Mutating a minibinder against a putative DNA-binding protein from Erwinia amylovora

The starting design was a 72-residue minibinder with two helices, and it had no clearly defined position on its target, a putative DNA-binding protein from Erwinia amylovora. All structures and binding changes here came from a model's predictions rather than from measurements.

Target sequence: MLNRLCHLYGFTLSRLLSEVEQDGIQLLRTDSQSLWYDAQSGYRRRSVSPPAQAFQAELVEARLDVGARIDYDLPPLAGLEQHIWMLGGVLEFTLDNRHWRLEQGDCLRFHLSGRSSFHAPEATGAHYALVVARP

Starting design: HRKLTPQEILYYYAGMLNDLLWGPPIYYDRKAREVGGDEEKKAAIRAEAEAKYERKREKTFAELLEALREAQ

Predicted complex (target, then binder):
């Protein structure tokens, strides 16, 4: 269900984007990048380079407020390749019962194939770049 | 502030629609903490999250179409 909805909207957007794209080169200015914030969880995302049909990767700038925790029982799309690059603060990340403490400058890459958890310590919060690539 | 081009509008809303994929898991996590181990209640919370975010995605897509219409 979730994959079908994502494909439906993504396919429609990719078709519309192909109507305006001429050479696959795009400048994505800061004020055209969408910002998403869930105040109750303390999670923010800036879609720096959003998904498109001609591109396999997206780039997100993410922030977690101090003490924020997000648990994902199931990924929205199974098997997504992800790279977390820490820009500031600390991120305590769990994937399938394995745990990593990521500090500024660290990179963790993985396939999001199961249960995961993102937690920012109360003292620091977390600020990181996230690359998401489709198989 | 500045008026976005049609291409910039498409990228902006592509980002918003993609971000709404992550909303249901966040909503579920927050609500499920209140319920403990009751699998039937957890399933109901997942269904509620999916319905809520499906409605948000439909609204966002409608906004995209209106923004493109106004930009022509």
């Amino acid at each position: 269900m979730l994959n079908r909805l994502c494909h439906l909207y993504g396919f429609t957007l990719s078709r519309l984007l192909s109507e305006v794209e001429q050479d696959g080169i795009q400048l994505l200015r800061t004020d055209s990048q969408s910002l998403w914030y869930d105040a109750q969880s303390g999670y923010r995302r800036r879609s720096v380079s959003p998904p498109a049909q001609a591109f396999q990767a997206e780039l997100v700038e993410a922030r977690l407020d101090v003490g924020a925790r997000i648990d994902y029982d199931l990924p929205p799309l199974a098997g997504l390749e992800q790279h977390i690059w820490m820009l500031g603060g600390v991120l305590e990340f769990t994937l399938d019962n394995r745990h990593w403490r990521l500090e500024q400058g660290d990179c963790l890459r993985f396939h999001l194939s199961g249960r995961s958890s993102f937690h920012a310590p109360e003292a620091t919060g977390a600020h990181y770049a996230l690359v998401v690539a489709r198989p | 502030h500045r008026k976005l081009t049609p291409q910039e509008i498409l990228y902006y809303y592509a980002g918003m629609l993609n971000d709404l994929l992550w909303g249901p898991p966040i909503y579920y996590d927050r609500k499920a903490r209140e319920v403990g181990g009751d699998e039937e209640k957890k399933a109901a919370i997942r269904a509620e999250a999916e319905a809520k975010y499906e409605r948000k995605r439909e609204k966002t897509f409608a906004e995209l179409l209106e923004a493109l219409r106004e930009a022509q």

The first step paired R2Y, in the binder's opening loop, with R33K, in its first helix. Neither arginine had a reliable partner. The model expected binding to fall. The variant was also poorly placed, so no contacts explained the decline.

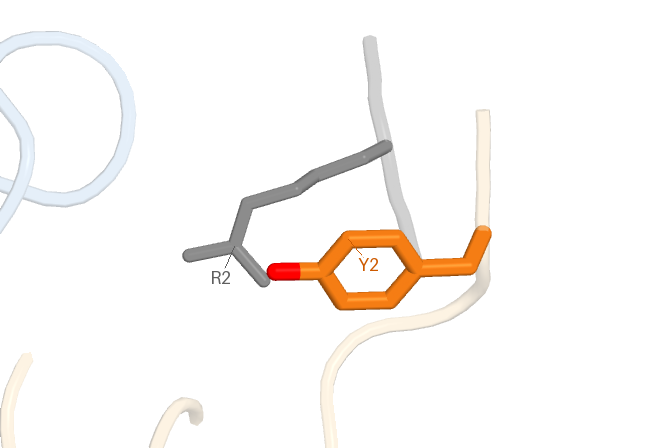
R2Y, with the old binder laid onto the new pose, the old side chain gray and the new one orange; target residues, blue in close-ups, are too distant to be drawn. In every panel, a dashed line is a polar contact in that particular model; a bond that most other predictions lack is treated as absent in the text.

Y12F removed a hydroxyl from a first-helix tyrosine with no established contacts. Per the model, it probably did not alter affinity. The binder's placement stayed uncertain.

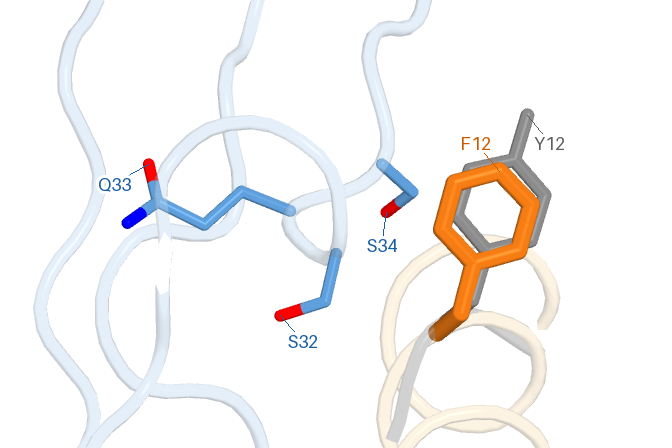
Y12F beside target S32, Q33 and S34.

L21R and E58D changed one residue in each helix, neither with known partners. Next to the starting design, the variant was predicted to bind about equally well. Neither the new charge nor the shorter acid could be assigned a contact.

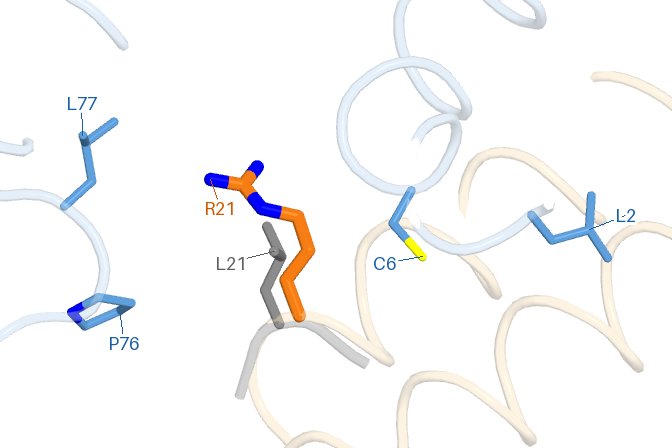
L21R beside target L2, C6, P76 and L77.

Y11V swapped another first-helix tyrosine, also without firm contacts, for a small branched residue. The computed outcome was a wash. With the binder still unplaced, this said little about the ring's value.

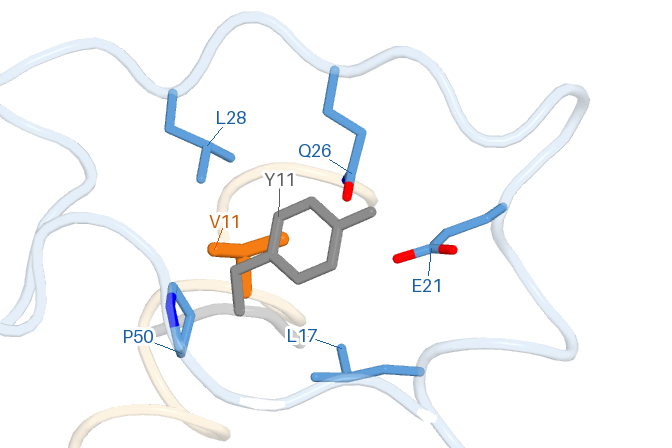
Y11V beside target L17, E21, Q26, L28 and P50.

D29H replaced a first-helix aspartate that had no defined partner. Its influence on predicted binding was neutral. The histidine did lie against target D71 and hydrogen-bond to target D73, but the starting design stayed in place as the best design so far.

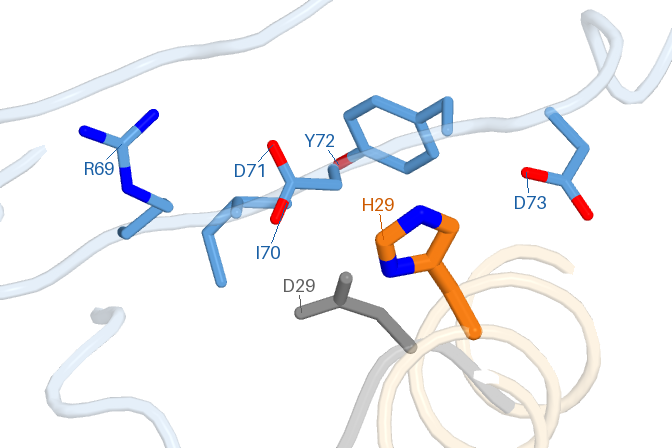
D29H beside target residues R69 to D73.

D29N turned the same aspartate into an amide. The model expected binding to rise, and the mutation was kept. N29 nestled against target D71, Y72 and D73, hydrogen-bonding to D73 and its backbone. Removing a negative charge beside two target acids probably helped. Since histidine had also removed it without a gain, the amide's size and hydrogen-bond geometry likely mattered too.

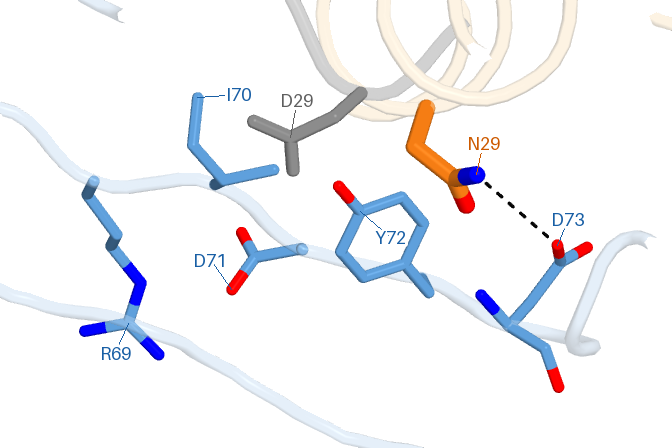
D29N beside target residues R69 to D73.

Next came N18Y and F61M. In the first helix, N18 had touched target M1 and P51 and hydrogen-bonded to target E58; in the second, F61 had rested on target Y9 and L13. Per the model, the pair probably lowered affinity. Y18 reached target L5 but gave up the hydrogen bond, M61 lost target Y9, and binder L17 and L21 each shed a contact. Either mutation could have been responsible.

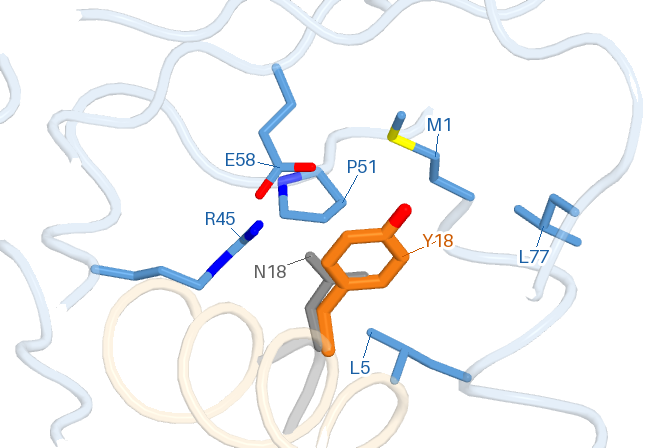
N18Y beside target M1, L5, P51 and E58.

Y12I was combined with L68R. Y12 had lain along target S32, Q33 and S34, with a backbone hydrogen bond to S34, and second-helix L68 had touched target L16. Next to the best design so far, the variant was predicted to bind far worse. It no longer had a dependable placement. Losing the ring or putting a charge against a leucine might each have unseated it.

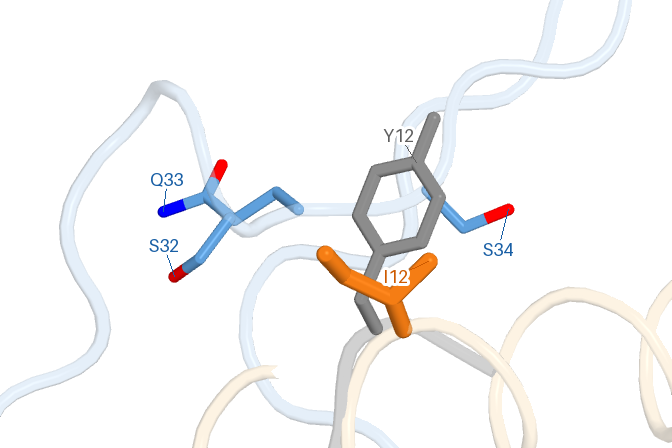
Y12I beside target S32, Q33 and S34.

N18M and D19Y altered neighbors in the first helix. N18 had hydrogen-bonded to target E58, while D19 had touched target W36, formed a salt bridge with target R45 and hydrogen-bonded to target S47. The computed outcome was a loss. The new side chains added packing on target L5 and Y43 but made none of those polar bonds, and binder M16, I26 and N29 lost contacts. Extra bulk may have pushed the helix out of position.

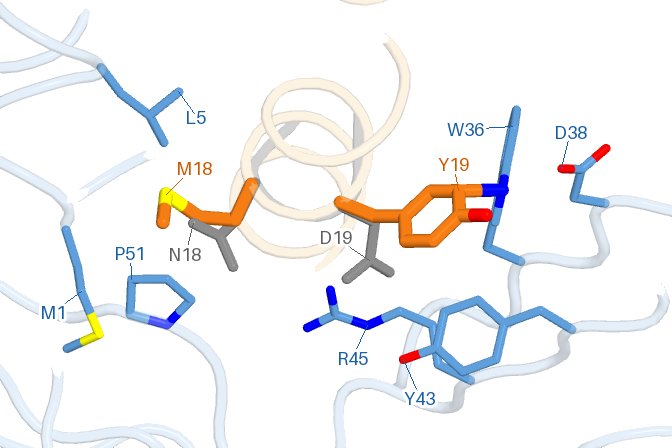
N18M and D19Y beside target M1, L5, W36, Y43, R45 and P51.

A47K and L64F both fell in the second helix. A47 had no lasting contact, and L64 only grazed target L13. Together they favored predicted binding, and both were carried forward. K47 remained without a partner, whereas F64 settled on target L13 and L16, though binder Q7, L17 and L21 each lost a contact. Better coverage of the leucines was the likelier reason, but neither mutation was tested alone.

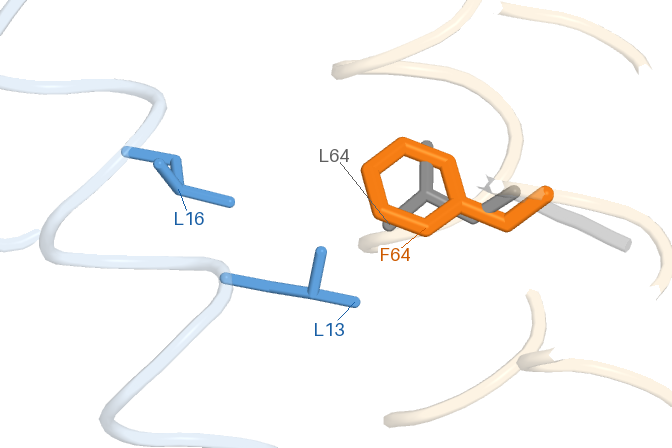
L64F beside target L13 and L16.

Y11M was then paired with R33K. Y11 had spread over target L17, Q26, L28 and P50, and R33 had formed a salt bridge with target D71, near the like-charged target R69. The model expected binding to fall sharply. K33 kept both relationships, but M11 held only target L28 and P50, and binder R2 left target D31. The lost ring looked the more likely cause, although the lysine could not be excluded.

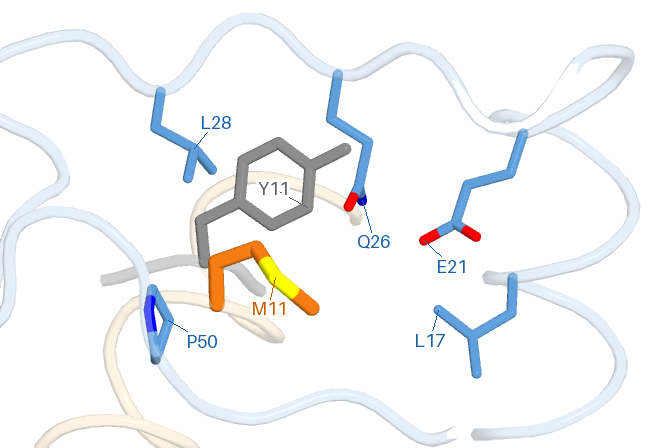
Y11M beside target L17, E21, Q26, L28 and P50.

Y11Q changed that same tyrosine on its own. Per the model, it probably lowered affinity. Q11 touched only target L28, and binder F64 slipped off target L16. A broad ring apparently suited this largely nonpolar patch once the binder was seated, which it had not been when valine made no difference.

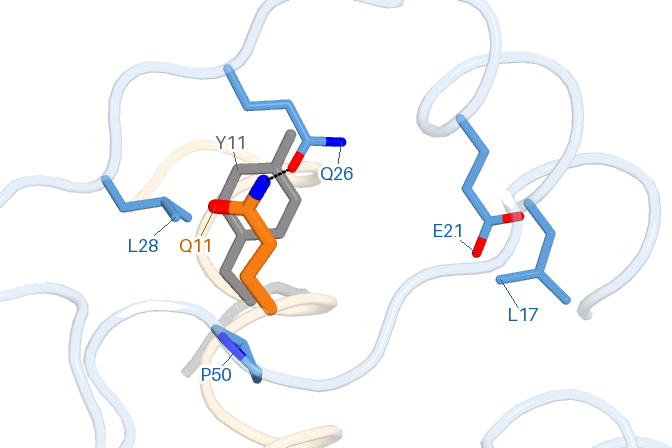
Y11Q beside target L17, E21, Q26, L28 and P50.

R30Q came with E50L. First-helix R30 had made a salt bridge with target D38 and a hydrogen bond to target Q40; second-helix E50 had no persistent partner. Next to the best design so far, the variant was predicted to bind far worse. Its placement became uncertain. Removing the salt bridge was a plausible cause, though E50L might have disturbed the binder itself.

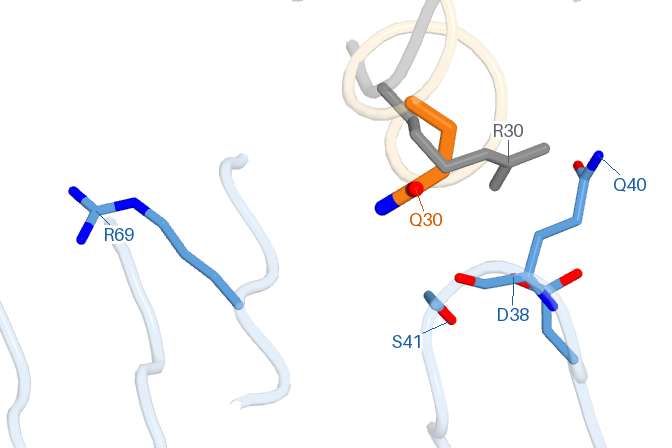
R30Q beside target D38, Q40, S41 and R69.

G15A added a methyl group where the first helix just brushed target S34, S47 and P50. The computed outcome was a loss. Alanine gained no contacts, binder Y12 and M16 lost their backbone hydrogen bonds with target S34, and binder Y11 left target L28. Glycine probably let the helix approach more closely.

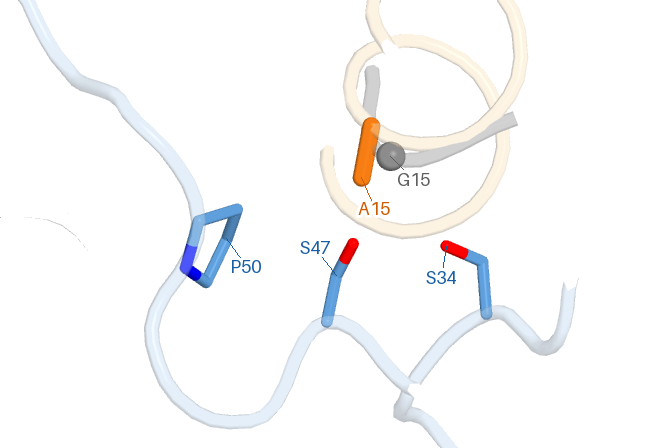
G15A beside target S34, S47 and P50.

D19S shortened and neutralized the residue that had engaged target W36, R45 and S47. It strongly favored predicted binding and was kept. S19 still touched target W36 and hydrogen-bonded to target R45, and binder M16 and L20 now packed on W36 too, although binder L4 and F64 each lost a contact. A small residue seemed to let the helix close around the tryptophan, which was apparently worth more than the salt bridge. That also fitted the earlier result with bulky tyrosine.

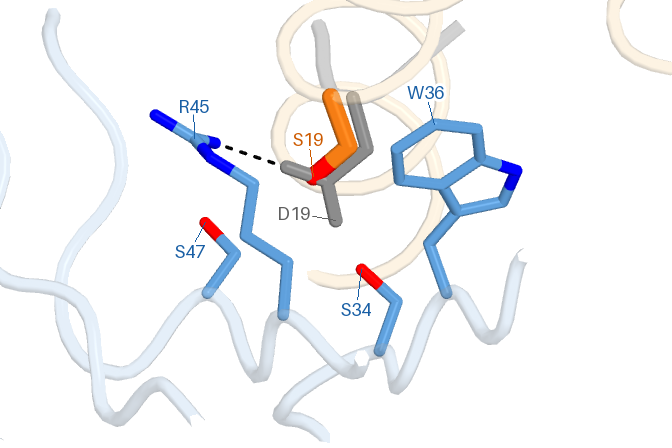
D19S beside target S34, W36, R45 and S47.

I26N put an amide where a first-helix isoleucine had sat among target W36, Y43, I70 and Y72. The model expected binding to fall. N26 hydrogen-bonded to target D38 and Y72 but left the other three residues. Binder L4 and W22 gained contacts, while binder Y28 and N29 lost some. The new polar bonds probably could not repay the loss of hydrophobic filling.

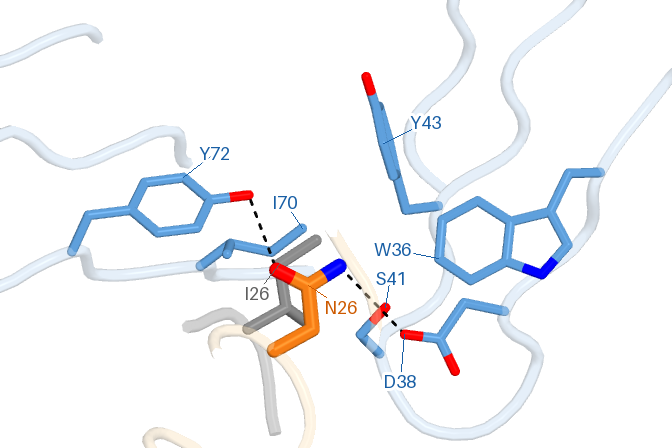
I26N beside target W36, D38, Y43, I70 and Y72.

L4M was tried with S19D. L4, in the opening loop, had touched target D31, and S19 had engaged target W36 and R45. Per the model, the pair probably lowered affinity by a large margin. M4 shifted to target S32. D19 regained its salt bridge and its bond to target S47, but binder M16 and L20 came off target W36. This mirrored the D19S step and pointed to the aspartate, though L4M may have contributed.

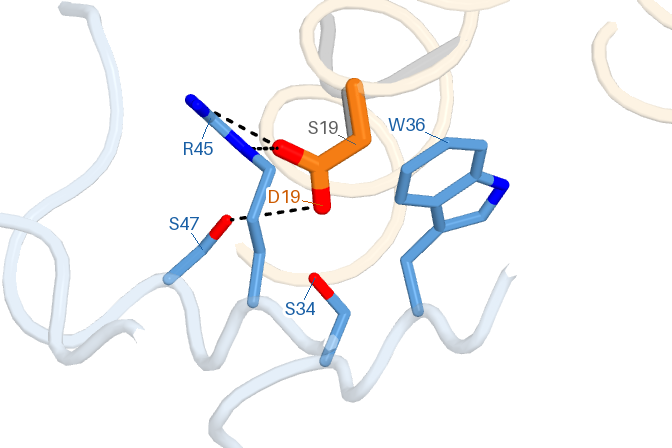
S19D beside target S34, W36, R45 and S47.

The best design overall carried D19S, D29N, A47K and L64F. It was predicted to bind far better than the starting design, with a well-defined interface.

Final design: HRKLTPQEILYYYAGMLNSLLWGPPIYYNRKAREVGGDEEKKAAIRKEAEAKYERKREKTFAEFLEALREAQ

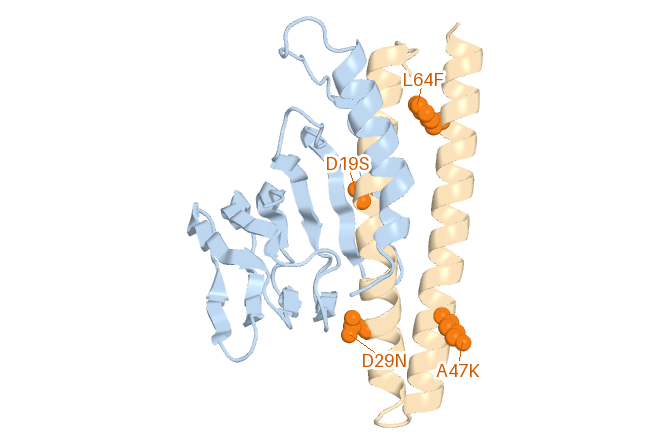
The final complex, with the target pale blue, the binder pale orange and the side chains that differ from the start shown as orange spheres.

The predictions favored a binder whose first helix lay close against the target. That meant glycine at binder position 15 and a small polar serine at 19, leaving binder M16 and L20 to pack on target W36. They also favored an aromatic ring at binder position 11 over target L17, Q26 and L28, a hydrophobic side chain at 26 in the pocket of target W36, Y43, I70 and Y72, and a neutral amide at 29 beside target D71 and D73.

Evidence from paired mutations was less certain. It supported keeping binder Y12 along target S32 to S34, N18 bonded to target E58 and R30 paired with target D38, along with phenylalanines at binder positions 61 and 64 against target Y9 and L13. The predictions argued against bulk at binder positions 15 and 19, acids at 19 and 29, and trading nonpolar packing at 11 or 26 for a polar side chain.